The target is phage shock protein E from Chitinophagaceae, possibly a single domain of it.

Target sequence: MKTIQEIINSGEAMVIDVRTSSEFSIAHYPDAINIPLDELPKHLDQLKGSNKSIILYCRSGNRSGIGMNFLHQQGLKDVYNGGGLSDMLQYKN

Starting nanobody, numbered sequentially along the chain: QVQLVESGGGLVQAGGSLRLSCAASGSTFSIYFMGWYRQAPGKERELVAAIISSSGVAYYADSVKGRFTISRDNAKNTVYLQMNSLKPEDTAVYYCAADSTVGSAQYWGQGTQVTVSS

Structure prediction before any mutation:
Amino acid sequence: MKTIQEIINSGEAMVIDVRTSSEFSIAHYPDAINIPLDELPKHLDQLKGSNKSIILYCRSGNRSGIGMNFLHQQGLKDVYNGGGLSDMLQYKN
Amino acid sequence: QVQLVESGGGLVQAGGSLRLSCAASGSTFSIYFMGWYRQAPGKERELVAAIISSSGVAYYADSVKGRFTISRDNAKNTVYLQMNSLKPEDTAVYYCAADSTVGSAQYWGQGTQVTVSS
């Protein structure tokens, strides 16, 4: 089982912020891609095609938990819940 | 502040149905989603269903797909959980939750007991 820190250290993770675009514009994890939670279904082909480990985060981990479960249901197994933005910013890079 | 009030829990036989309601009041304009979580004795709280306020997009746990339906009445700031084909393993305390983009990150109701007997 990979940890969030190990995935970030790999340098090949896709970090997705599932918060609103307004929240994202104020502050976000460096190089994160913003896909609001309700837009995740529209981006399935992109996410499946990437072959990268996916880390989702939000404000506190709730939206990203829902998103992770959804992507797992769609067959993407290498998807992780990074918690909130503050949790993500504490990982060493 | 947001207050959440659940109703509709109770005792029902396996195969039966219940409808849960959760009414939100207070500073509801910033609520991004509302949903239902449940917790059975000795288990962790788990997501059951969530619905995004603006778009109506719904998400479900695998264990309830096809049996439960979440819906929202935007005018009343109320979400419903229609629970059909109930099984004993659905027995739990069901909690309404709301996630906000401002203030506290998440608000919870007091919970309502659902008990499914065989």
């Amino acid at each position: 089982m990979k940890t969030i820190q190990e995935i970030i250290n790999s340098g090949e993770a896709m970090v997705i912020d599932v918060r609103t675009s307004s929240e994202f514009s104020i502050a976000h994890y460096p190089d994160a891609i913003n896909i609001p939670l309700d837009e995740l279904p529209k981006h399935l082909d992109q996410l499946k095609g990437s072959n990268k480990s996916i880390i989702l985060y939000c404000r506190s981990g709730n939206r990203s938990g829902i998103g992770m479960n959804f992507l797992h249901q769609q067959g993407l197994k290498d998807v992780y819940n990074g918690g909130g933005l503050s949790d993500m910013l504490q990982y060493k890079n | 502040q947001v207050q959440l009030v659940e109703s509709g829990g109770g005792l029902v036989q396996a195969g039966g149905s219940l409808r849960l309601s959760c009414a939100a009041s207070g500073s509801t304009f910033s609520i991004y989603f509302m949903g239902w979580y449940r917790q059975a004795p000795g288990k962790e709280r788990e997501l059951v269903a969530a619905i995004i306020s603006s778009s109506g997009v719904a998400y479900y746990a695998d264990s309830v797909k096809g049996r439960f339906t979440i819906s929202r009445d935007n005018a009343k700031n109320t979400v419903y959980l229609q629970m059909n084909s109930l099984k004993p393993e659905d027995t739990a305390v069901y909690y309404c939750a709301a996630d906000s983009t401002v203030g506290s990150a998440q608000y919870w109701g007091q919970g309502t007991q659902v008990t499914v007997s065989s």

All structures and binding effects described here are computed predictions, not measurements.

The first variant is I52L+G103L. In the starting binder, Ile52 of CDR2 rests against the target's Leu37 and Asp38, and Gly103 of CDR3 makes a backbone hydrogen bond to the target's Arg59. Predicted affinity falls, so the starting design remains the current lead. Leu52 keeps both contacts, but Leu103 has no lasting contact, and the binder's Ser100 also loses its backbone bond to Arg59. A disturbed CDR3 backbone is a plausible cause, although the two substitutions cannot be separated.

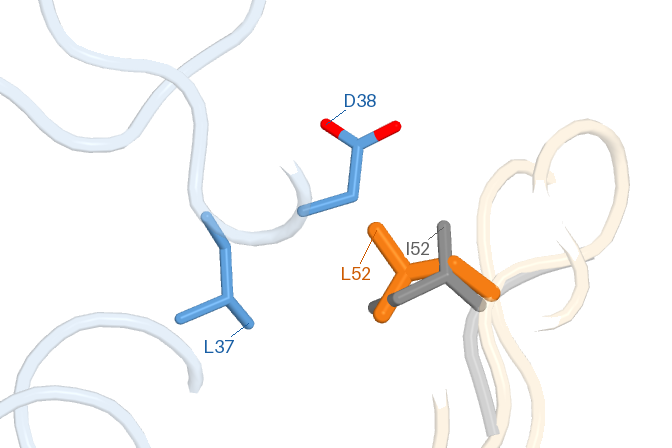
I52L beside the target's Leu37 and Asp38, with the old side chain gray, the new one orange and target residues blue. In every panel, a dashed line is a polar contact in that particular model; the text counts only contacts that most of the models share.

A50G removes a CDR2 methyl group that only grazes the target's Ile66. The variant ranks far worse than the current lead. No reliable binding pose emerges, and so faint a contact hardly explains the loss. Glycine may loosen the strand leading into the CDR2 loop.

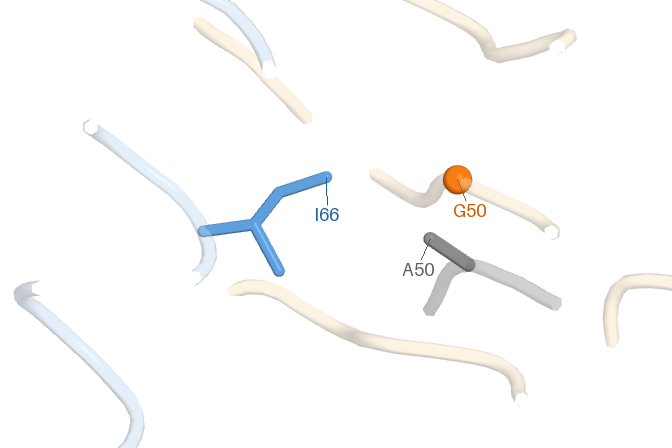
A50G near the target's Ile66.

I52F puts an aromatic ring in place of the CDR2 isoleucine that lies against the target's Leu37 and Asp38. It is expected to reduce affinity sharply and is not kept. The complex can no longer be modelled with confidence, perhaps because the rigid ring needs more room than this site offers.

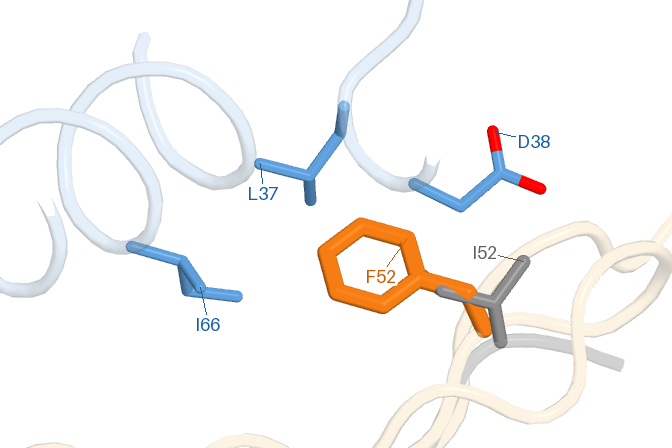
I52F overlaid on the current lead's pose, with the target's Leu37, Asp38 and Ile66.

In V57K, lysine replaces a CDR2 valine that touches the target's Asp38. Predicted affinity is much lower than for the current lead. Lysine could in principle pair with the aspartate, but there is no dependable pose to show this. Losing valine's compact, branched shape may cost more than the charge offers.

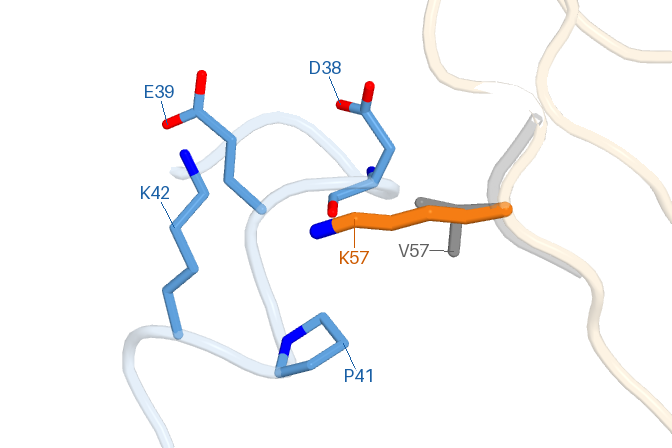
V57K placed on the current lead's pose, with the target's Asp38, Glu39, Pro41 and Lys42.

S55Y changes the CDR2 serine that sits against the target's Asp38 and hydrogen-bonds to it. By the score, this variant is far inferior to the current lead. Its placement on the target is uncertain. Tyrosine retains a hydroxyl, but probably holds it too far from the backbone to reproduce the serine's bond.

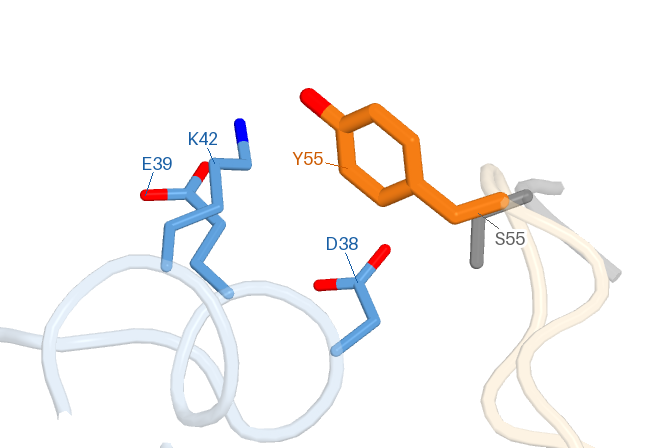
S55Y superimposed on the current lead's pose, with the target's Asp38, Glu39 and Lys42.

S104N+Q106R alters two CDR3 residues: Ser104 brushes the target's Arg59, and Gln106 hydrogen-bonds to the target's Asn62. Predicted affinity falls steeply, and the pair is dropped. No convincing pose is found. An added positive charge may be unwelcome near the target's Arg59 and Arg63, but either substitution could be responsible.

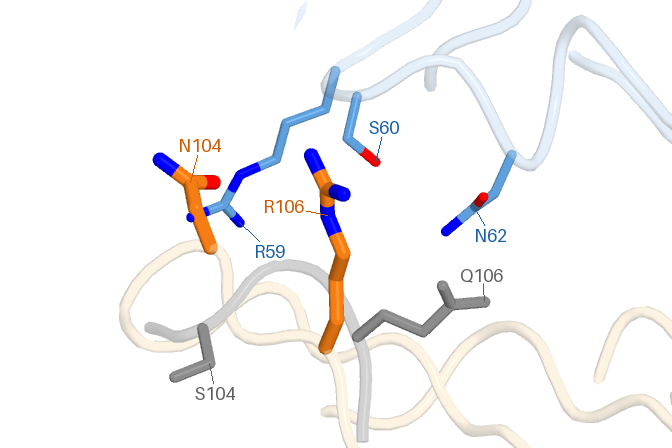
S104N+Q106R overlaid on the current lead's pose, with the target's Arg59, Ser60 and Asn62.

V57R+D99P replaces the CDR2 valine beside the target's Asp38 and the CDR3 aspartate that hydrogen-bonds to the target's Asn62. The combination ranks far worse than the current lead, with no trustworthy pose from which to read contacts. Proline removes an acidic group and constrains the loop, while arginine repeats the long, basic character of V57K. Both could contribute.

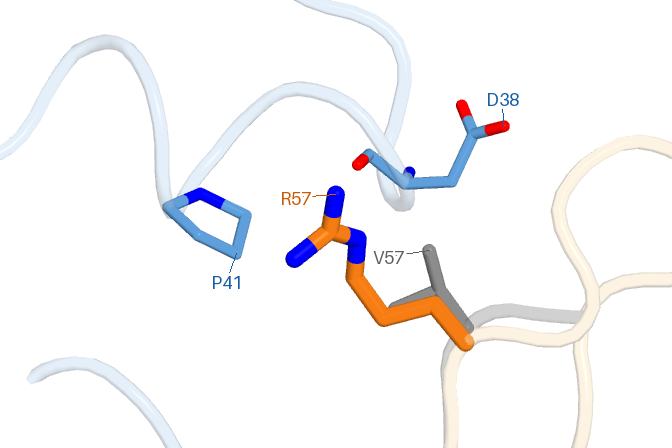
V57R placed on the current lead's pose, with the target's Asp38 and Pro41.

F33Y adds a hydroxyl to the CDR1 ring that lies against the target's Arg63 and Ile66. Predicted affinity rises, and this variant becomes the current lead. Tyr33 touches the same two residues, so the contacts alone do not explain the gain. A ring with a polar tip may be better suited to a surface that mixes charged and hydrophobic groups.

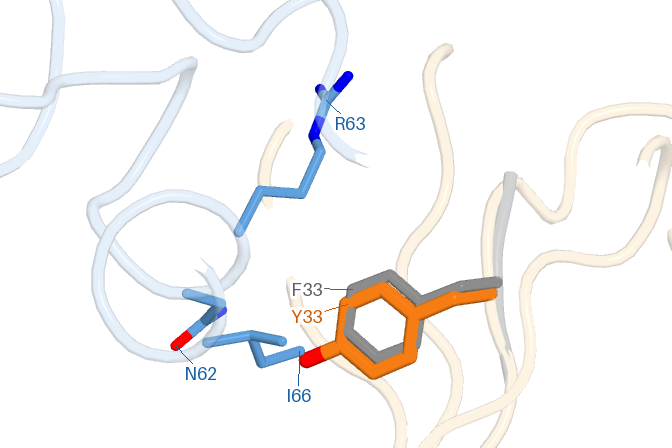
F33Y with the target's Asn62, Arg63 and Ile66.

On that background, I52V trims one carbon from the CDR2 side chain touching the target's Leu37 and Asp38. The variant is superior by the score, so Val52 is carried forward with Tyr33. Valine keeps the Asp38 contact and gives up the one with Leu37. Taken with the leucine and phenylalanine variants, this suggests a tight site where a small, beta-branched residue lets its neighbours settle.

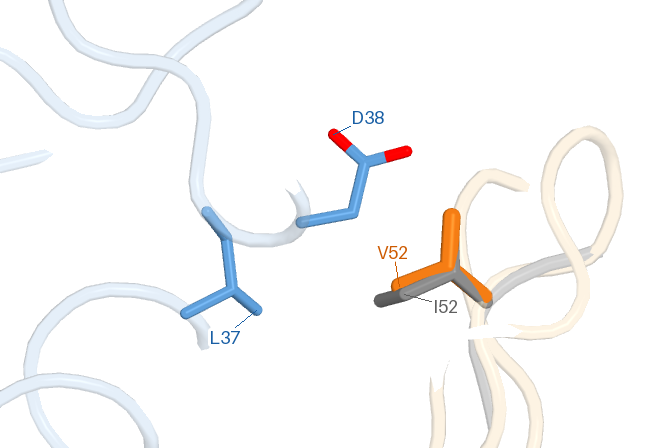
I52V beside the target's Leu37 and Asp38.

S53I+Q106F combines a change at CDR2 Ser53, which has no persistent target contact, with one at CDR3 Gln106, which touches and hydrogen-bonds to the target's Asn62. The pair is expected to enhance affinity, and both join the current lead. Ile53 still makes no stable contact, while Phe106 rests on Asn62 without the hydrogen bond.

Elsewhere in CDR3, Asp99 gains a salt bridge to the target's Arg59 and loses its packing against the target's Arg63. The binder's Thr101 and Val102 give up backbone bonds to Arg59. The new ion pair may outweigh these losses, but neither substitution can be credited alone.

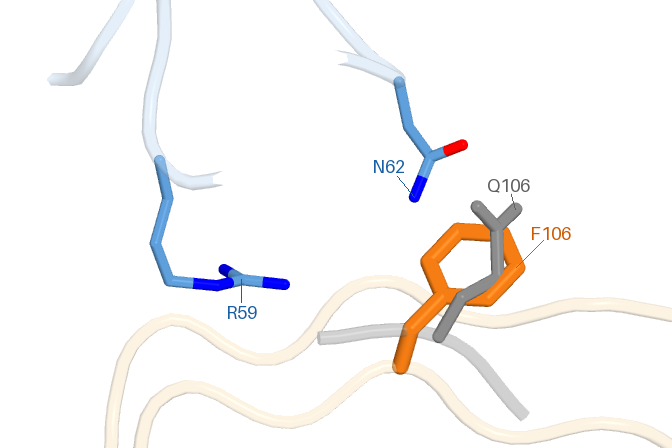
Q106F with the target's Arg59 and Asn62.

A50F places a large ring at the CDR2 alanine that just reaches the target's Ile66. Predicted affinity is far lower, and alanine stays. Phe50 does pack against Ile66, but the binder's Tyr32 loses its contact with the target's Leu37 and its hydrogen bond to the backbone of the target's Asp38. The extra bulk may push the binder out of position. Since glycine also fares badly, the site seems to need about the size of alanine.

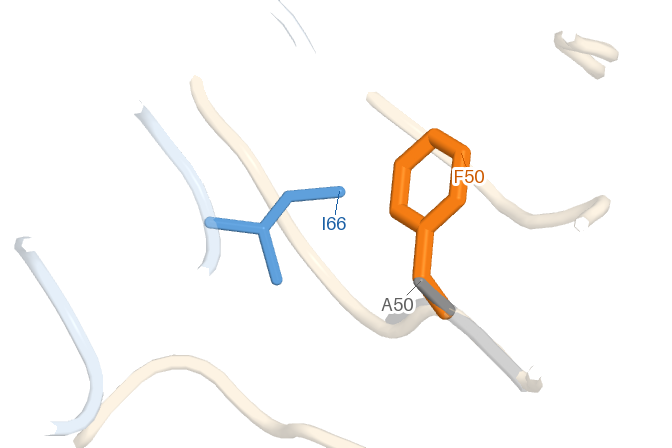
A50F next to the target's Ile66.

Y32F+S55R changes two binder residues that hydrogen-bond to the target's Asp38. Tyr32 of CDR1 bonds to both its backbone and side chain while touching the target's Thr20, Leu37 and Arg63, and Ser55 of CDR2 lies directly against the aspartate. The variant ranks much worse than the current lead. Phe32 preserves the packing but loses both bonds. Arg55 forms a salt bridge with Asp38, yet comes close to the target's like-charged Lys42. The missing hydroxyl, the repulsion or both may outweigh that bridge.

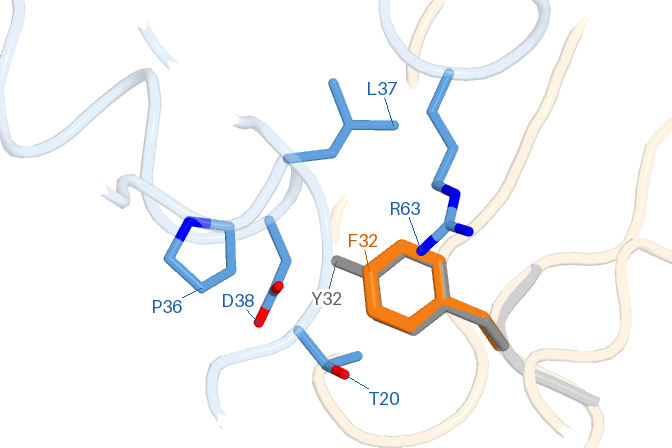
Y32F among the target's Thr20, Pro36, Leu37, Asp38 and Arg63.

T101D+F106W modifies CDR3, where Thr101 contacts the target's Glu23 and Phe106 the target's Asn62. This is expected to reduce affinity greatly, and neither substitution is kept. Asp101 only skims Glu23 and the target's Arg59, while Trp106 stays on Asn62. The binder's Tyr32 again loses its Leu37 contact and its bond to the Asp38 backbone. Aspartate could be repelled by Glu23, though the pair does not isolate that effect.

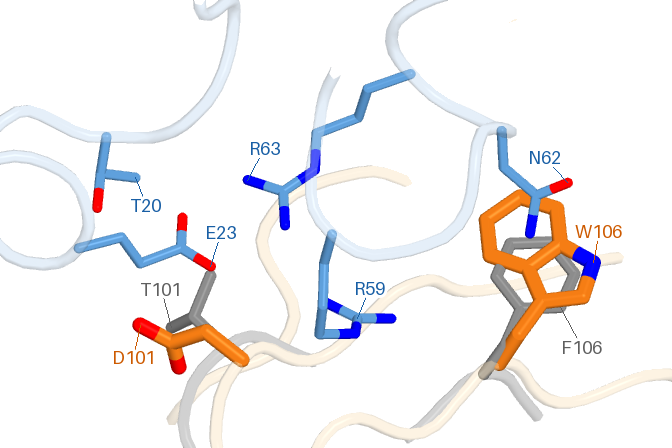
T101D+F106W with the target's Thr20, Glu23, Arg59, Asn62 and Arg63.

F106W alone enlarges the CDR3 ring lying on the target's Asn62. It is far inferior to the current lead by the score. Trp106 maintains that contact, but the binder's Tyr32 loses its bond to the backbone of the target's Asp38, suggesting that the larger ring shifts how the binder sits. Tryptophan is thus enough for a large predicted loss, which leaves the effect of T101D unresolved.

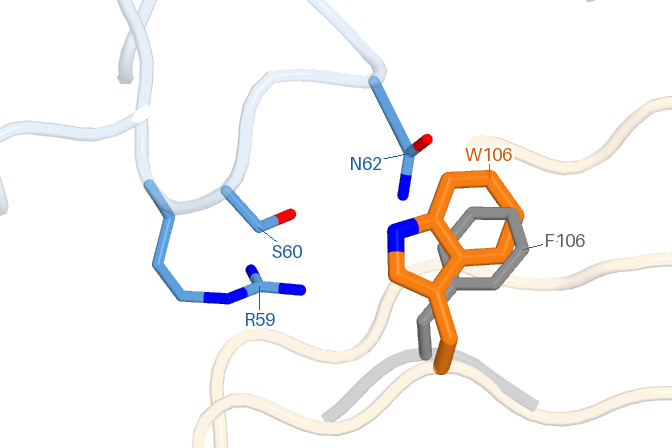
F106W near the target's Arg59, Ser60 and Asn62.

Y33F+V52M takes the hydroxyl off the CDR1 ring against the target's Arg63 and Ile66, and lengthens the CDR2 residue against the target's Asp38. Predicted affinity falls, so the current lead stands. On the target, Phe33 now also reaches Asn62, Met52 reaches Leu37, and the binder's Tyr59 reaches Pro41, while the binder's Tyr32 loses Leu37. The result fits the earlier preferences for tyrosine and valine, and methionine may crowd Tyr32. Added contacts do not necessarily mean a better fit.

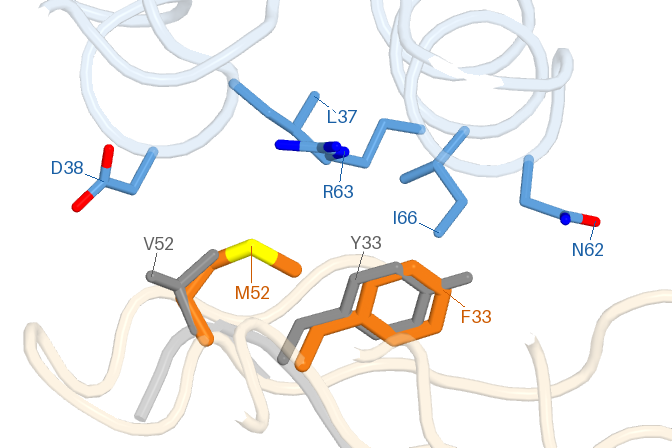
Y33F+V52M with the target's Leu37, Asp38, Asn62, Arg63 and Ile66.

A105G removes a CDR3 methyl group at the fringe of the target's Arg59. Predicted affinity is essentially unchanged, and the current lead keeps alanine. Gly105 makes the same glancing contact, so the methyl probably contributes little.

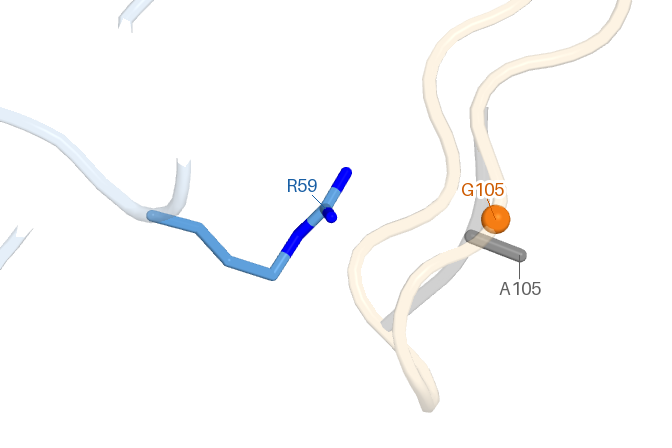
A105G beside the target's Arg59.

The best design overall is F33Y+I52V+S53I+Q106F, which ranks far better than the starting nanobody and has a confidently predicted interface.

Final sequence: QVQLVESGGGLVQAGGSLRLSCAASGSTFSIYYMGWYRQAPGKERELVAAIVISSGVAYYADSVKGRFTISRDNAKNTVYLQMNSLKPEDTAVYYCAADSTVGSAFYWGQGTQVTVSS

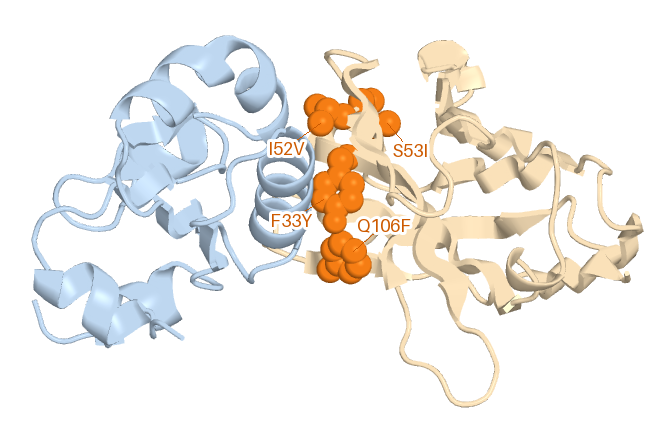
The whole final complex, with the target pale blue, the binder pale orange and the side chains that differ from the start as orange spheres.

The predictions favor a binder that surrounds the target's Leu37 and Asp38 with hydroxyl groups and compact side chains. On the binder, Tyr32 supplies both ring packing and hydrogen bonds, Ser55 bonds to Asp38, and Val52 and Val57 fit closely against it. The binder's Tyr59 bonds to the Leu37 backbone and covers the target's Ile66 and Phe70. From the framework, Leu47 also touches Ile66, and Tyr60, Asp62 and Lys65 bond to the target's Gln73. No variant tests Tyr59 or these framework residues.

Around the target's Arg59, Asn62 and Arg63, the favored binder has tyrosine at 33, an aspartate at 99 that pairs with both arginines, and a Ser100 backbone positioned to bond with Arg59. Phenylalanine suits position 106, although its gain is seen only together with Ile53.

The predictions argue against glycine or a large ring at binder position 50, long or bulky residues at 52 and 55, and tryptophan at 106. They also disfavor adding positive charge simply because the target's Asp38 is nearby: every variant with lysine or arginine at 55 or 57 ranks far worse, whether alone or in combination.